Side-chain changes in a minibinder against an Acetobacter orientalis HdeA/HdeB family protein

The chosen site on the HdeA/HdeB family protein from Acetobacter orientalis posed a problem of mixed chemistry. On this largely helical surface, leucine, valine and phenylalanine side chains lay among basic and polar ones, so a binder had to cover the hydrophobic groups without stranding their neighbours away from water or a bonding partner. All structures and effects described here were computed, and none was measured.

Target sequence: MSFFRKLLVFSLLVAPLTTAHASEIIGQGTTRCEKFLKLTELNDQVEDTFMNWAEGYVSGLAFDRSAHGVEVDASIFLFHYSYDKEKIRQFCQRSPQSSYKDAVHHTLLELLQDQGADIGKDEQFKLH

Starting binder, 63 residues: LRFNKLNGMPSEEAEARIFIINSVDEKYGEDSPKGKKFQKAMLARIKDATSAELAAIAQEFEQ

In the starting model, the binder's first helix lay across target L39, L42, Q45, V46, T49 and F50, and its second helix met target K38 and L42. Binder D25 and D31 formed salt bridges with target K35 and R32, respectively. Each candidate was built on the baseline, meaning the best design up to that point, and compared with it.

(1) R17Q replaced an arginine in the binder's first helix that packed against target L42. The predicted verdict was much poorer binding, and the baseline was kept. The candidate could not be placed reliably on the target, so the glutamine's contacts were unknown. In this background, the long aliphatic stem of arginine may have provided packing that the shorter side chain could not replace.

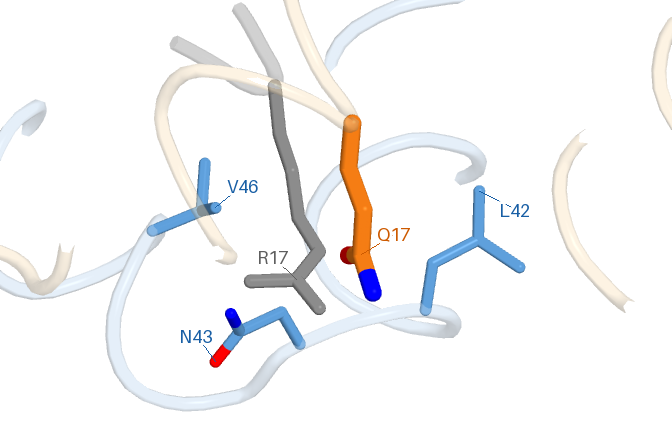
Binder change R17Q beside target L42, N43 and V46, with the old side chain in gray, the new one in orange and target residues in blue. In every panel, a dashed line is a polar contact in that particular model; the text goes by what most predictions agree on, which may be fewer bonds.

(2) E60R reversed a charge in the binder's third helix, at a position with no consistent target contact. This variant was predicted to bind far worse and was set aside. Its position on the target was uncertain, and no lost contact at residue 60 accounted for the result. Added positive charge may have been unfavorable toward a site bearing target R32, K35 and K38, or may have disturbed the binder's own fold.

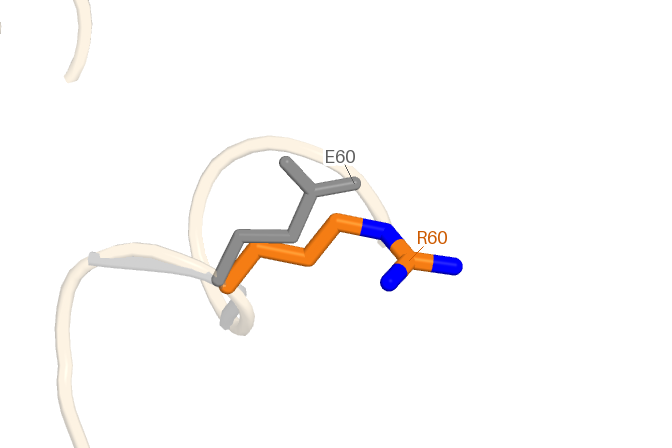
Binder change E60R, overlaid on the earlier design's pose, with no target residue near enough to draw.

(3) M9H/A14V/D31Y altered binder M9, a loop residue without a regular partner; A14, which packed against target Q45 and V46; and D31, which paired with target R32. The computed effect was a probable impairment, and the changes were dropped. No dependable binding arrangement emerged. Tyrosine could not preserve the salt bridge, and a branched valine may have crowded the space that alanine filled, but the individual effects were not separated.

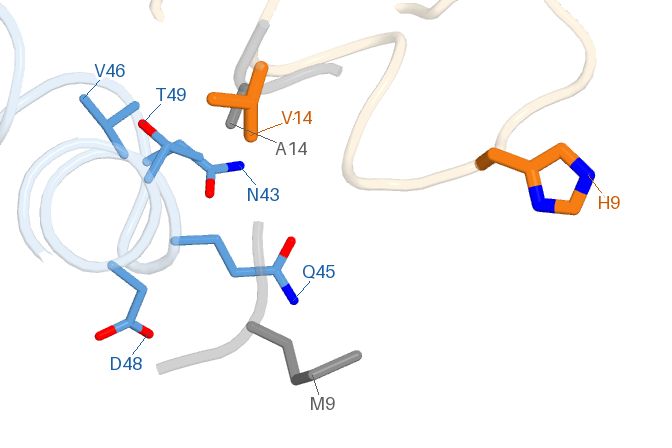
Binder changes A14V and M9H, with target N43, Q45, V46, D48 and T49.

(4) L6G removed a side chain from the binder's N-terminal loop that had no lasting contact with the target. The change strengthened the predicted interaction and entered the baseline. Glycine made no lasting contact either, but the binder shifted on the target. Greater backbone freedom may have let the helices settle differently, although no direct contact explained the gain.

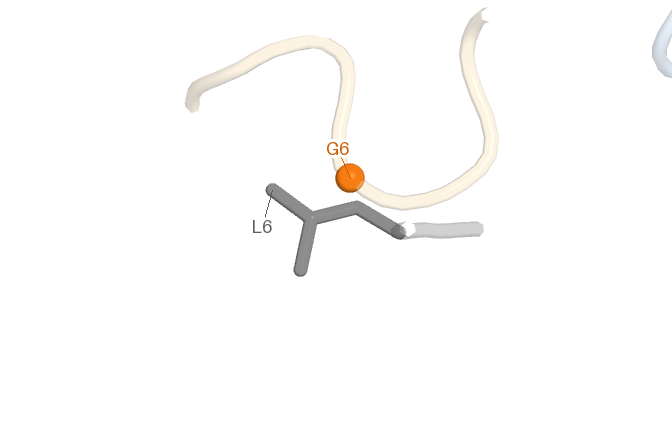
Binder change L6G, with the old binder overlaid on the new pose and no target residue within drawing range.

(5) E60R was next applied to the L6G baseline, in which binder E60 still lacked a stable target partner. Binding was judged worse in the prediction, and the glutamate stayed. Once again the complex could not be modelled with confidence. Losses in both backgrounds were consistent with an effect on charge or folding, without distinguishing between them.

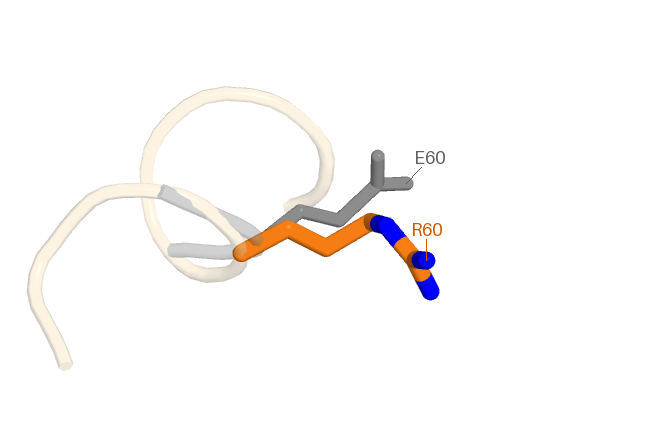
Binder change E60R, superimposed on the earlier design's pose, with no target residue close enough to show.

(6) R17Q was also applied to the L6G baseline, where binder R17 rested against target L42. The resulting variant was expected to bind better and became the baseline. Q17 kept the packing on target L42 and added a hydrogen bond to target N43, and the binder shifted again. Glutamine plausibly suited this boundary because its methylene groups could meet the leucine while its amide met the asparagine. Since the same change had fared badly in candidate 1, the benefit apparently depended on L6G, perhaps through the altered placement of the helix.

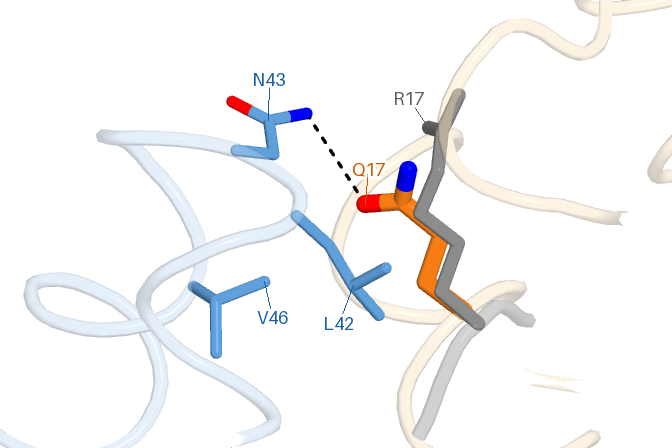
Binder change R17Q alongside target L42, N43 and V46.

(7) R2I put a hydrophobic residue near the binder's N terminus, in place of an arginine that did not regularly touch the target. In the model this was probably a wash, and R2 was retained. Isoleucine found no partner, while binder P10 lost its packing against target N52. Neither the arginine nor that peripheral contact appeared to matter much.

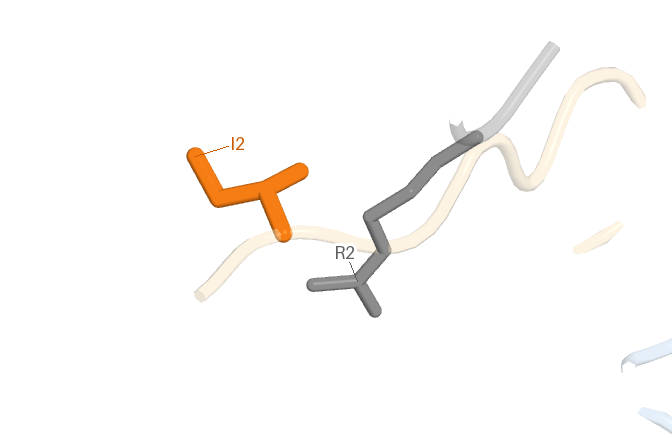
Binder change R2I, with the old binder overlaid on the new pose and no target residue near enough to appear.

(8) S11F/K47N changed both interface helices of the binder. S11 had packed against and hydrogen-bonded to target Q45, while K47 had only grazed target E41 and L42. The pair greatly weakened the predicted interaction and was rejected. No trustworthy placement was obtained. Phenylalanine removed a hydroxyl and added bulk beside a polar patch, and asparagine shortened the reach of position 47; either could have been responsible.

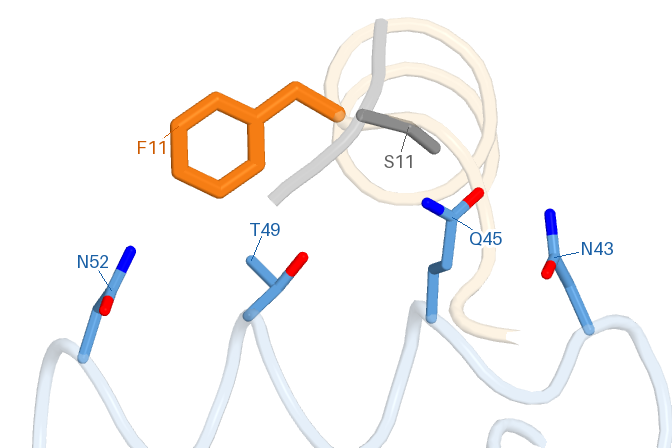
Binder change S11F, overlaid on the earlier design's pose, with target N43, Q45, T49 and N52.

(9) F3L/P10A/I21L involved binder F3, in the N-terminal loop with no persistent contact; P10, at the start of the first helix against target N52; and I21, against target L39. The computed verdict was weaker binding, so the baseline stood. L3 remained unengaged, the backbone of A10 hydrogen-bonded to target N43, and L21 packed against target K35 and L39. However, the binder moved, its S11 lost both the hydrogen bond and the packing with target Q45, and its L43 left target L42. The new contacts seemingly failed to offset these losses, though no single change could be blamed.

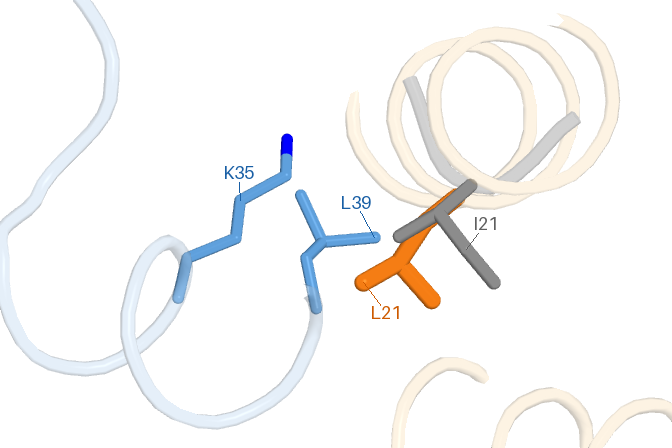
Binder change I21L next to target K35 and L39.

(10) L1Y/K5G/E15I replaced binder L1, which had no steady partner; K5, which formed a salt bridge with target E55 and packed against target Y81; and E15, which brushed target T49. A large impairment was predicted, and none of the changes was kept. The binding geometry was left unresolved. Glycine could supply neither the charge nor the packing of lysine, which offered one possible cause, but the other two changes may also have contributed.

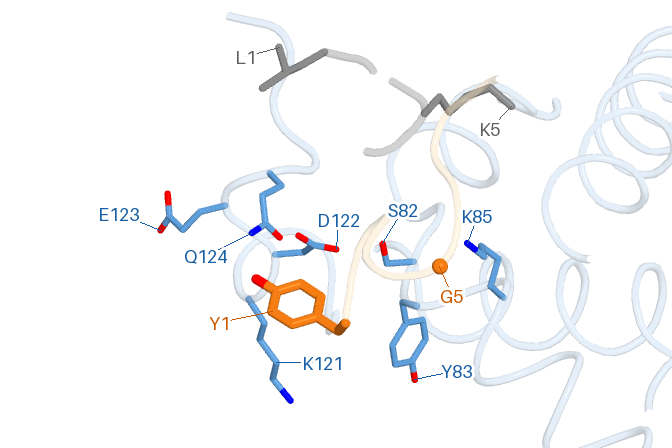
Binder changes L1Y and K5G, overlaid on the earlier design's pose, with target S82, Y83, K85, K121, D122, E123 and Q124.

(11) K34E/K40A replaced two lysines in the binder's second helix, neither in sustained contact with the target. Together they strengthened the modelled interaction and were carried forward. The new residues were likewise out of contact. A more negative binder may have better complemented target R32, K35 and K38 at a distance, in keeping with the E60R results, and alanine may have stabilized the helix. The share of each change was unknown.

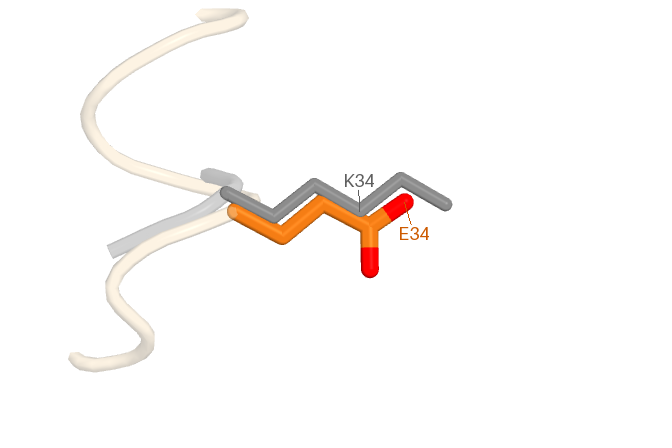
Binder change K34E, with no target residue close enough to include.

(12) K47L replaced a lysine in the binder's second helix that lightly touched target L42. Predicted binding worsened sharply, and the lysine was kept. L47 did pack against target L42, so the contacts did not explain the loss. Lysine may have suited this edge of the site because its stem could lie by the leucine while its charged tip stayed solvated near target E41. Neither leucine nor the asparagine of candidate 8 offered that combination.

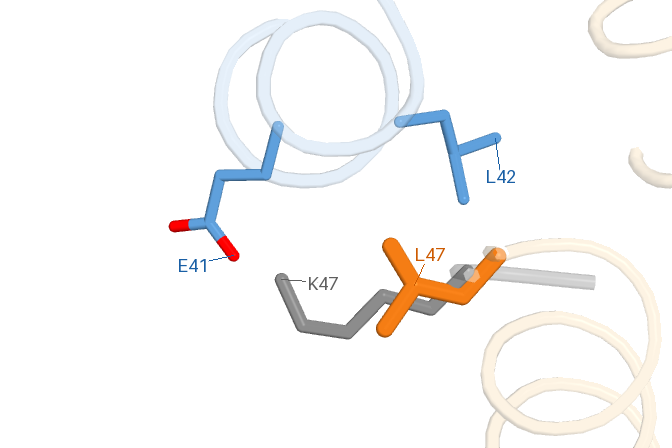
Binder change K47L beside target E41 and L42.

(13) N4S exchanged one small polar residue for another in the binder's N-terminal loop, where N4 had no regular target contact. The variant was predicted to bind about as well as the baseline and was not adopted. Serine also stayed clear of the target, which suggested that this position tolerated a conservative replacement.

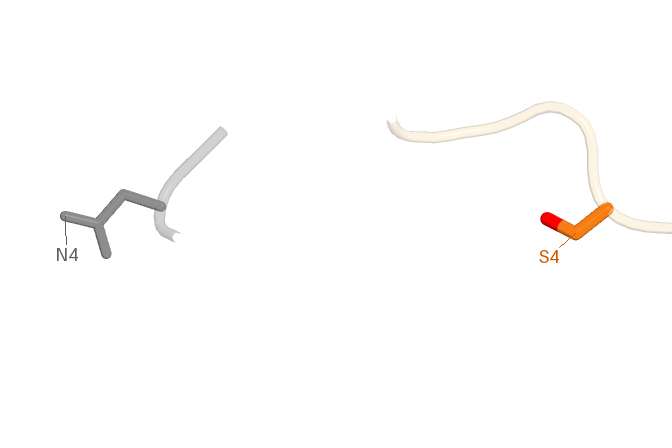
Binder change N4S, with the old binder superimposed on the new pose and no target residue in drawing range.

(14) G8M/M9T/E13Q altered binder loop residues G8 and M9, neither of which consistently met the target, and first-helix residue E13, which skimmed target N43. The calculation indicated a probable improvement, and all three changes joined the baseline. M8 and T9 gained no stable contacts, and Q13 still only skimmed target N43. The binder shifted, however, and the backbone of its P10 gained a hydrogen bond to target N43. The changes may have acted jointly by repositioning the start of the helix.

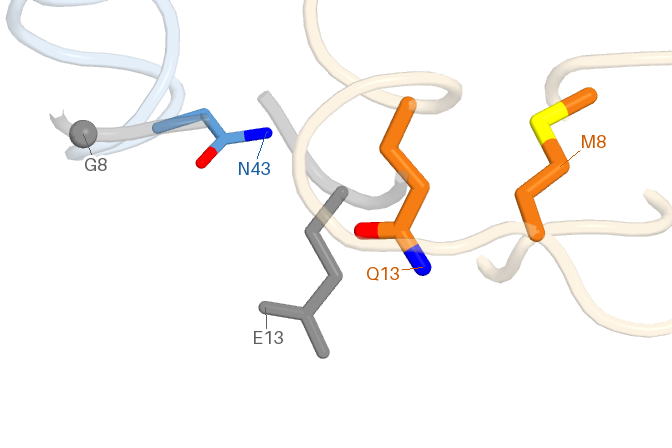
Binder changes E13Q and G8M, with target N43.

(15) E26I replaced an acidic residue in the binder's first helix that had no enduring target contact. It left the predicted interaction essentially unchanged and was not carried forward. Isoleucine established no contact either, so the added hydrophobic surface presumably had nothing to bury. Removing this negative charge had no evident cost, which argued against net charge as a complete explanation of earlier results.

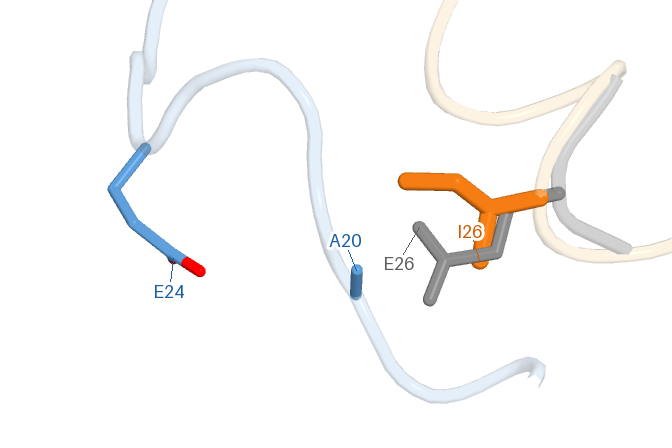
Binder change E26I, with target A20 and E24.

(16) I18T/I21F changed two isoleucines in the binder's first helix: I18, which packed against target V46, T49 and F50, and I21, which packed against target L39. The verdict was a steep fall in predicted binding, and both isoleucines were retained. The model gave no reliable arrangement for this complex. Threonine would have brought a smaller, polar group to a hydrophobic patch, and phenylalanine may have been too bulky beside target L39, but neither was tested alone.

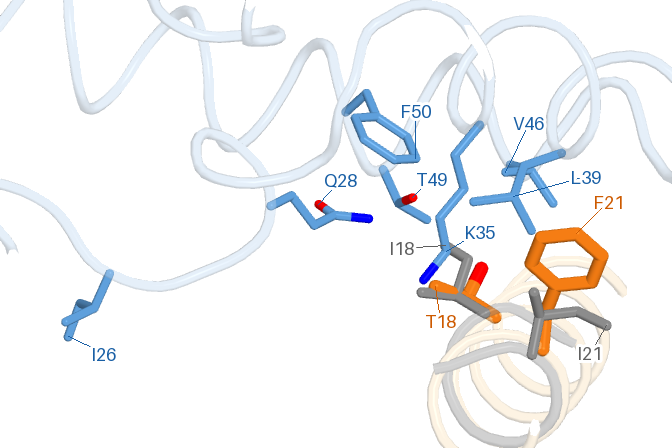
Binder changes I18T and I21F, with target I26, Q28, K35, L39, V46, T49 and F50.

The best design overall was candidate 14, which carried L6G/G8M/M9T/E13Q/R17Q/K34E/K40A. It was predicted to bind far better than the starting design, and its interface was modelled with confidence.

Final binder: LRFNKGNMTPSEQAEAQIFIINSVDEKYGEDSPEGKKFQAAMLARIKDATSAELAAIAQEFEQ

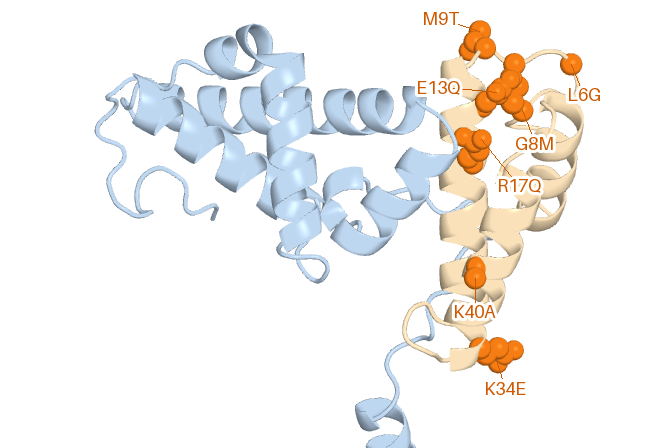
The whole final complex, with the target in pale blue, the binder in pale orange and side chains that differ from the start as orange spheres.

The predictions favored a hydrophobic centre with matched polar edges. The binder's first helix presented a small A14 to target Q45 and V46, and branched aliphatic I18 and I21 to target V46, T49, F50 and L39. Its second helix covered target L42 with L43, I46 and the stem of K47. At one edge, binder Q17 and the P10 backbone hydrogen-bonded to target N43, with the glutamine favored only after L6G had been introduced. Along the basic edge, acidic binder D25 and D31 paired with target K35 and R32, while the amides of binder N22 and Q39 bonded to target K35 and K38. Several of these assignments rested on modelled contacts alone.

Away from the interface, the predictions favored glycine at binder position 6, the joint G8M/M9T/E13Q change and the joint removal of lysines 34 and 40. They disfavored arginine at binder position 60 and leucine at 47. Less conclusively, because the changes came in groups, they disfavored added bulk at binder positions 11, 14 and 21, a polar residue at 18, and loss of the charged side chains at 5 and 31.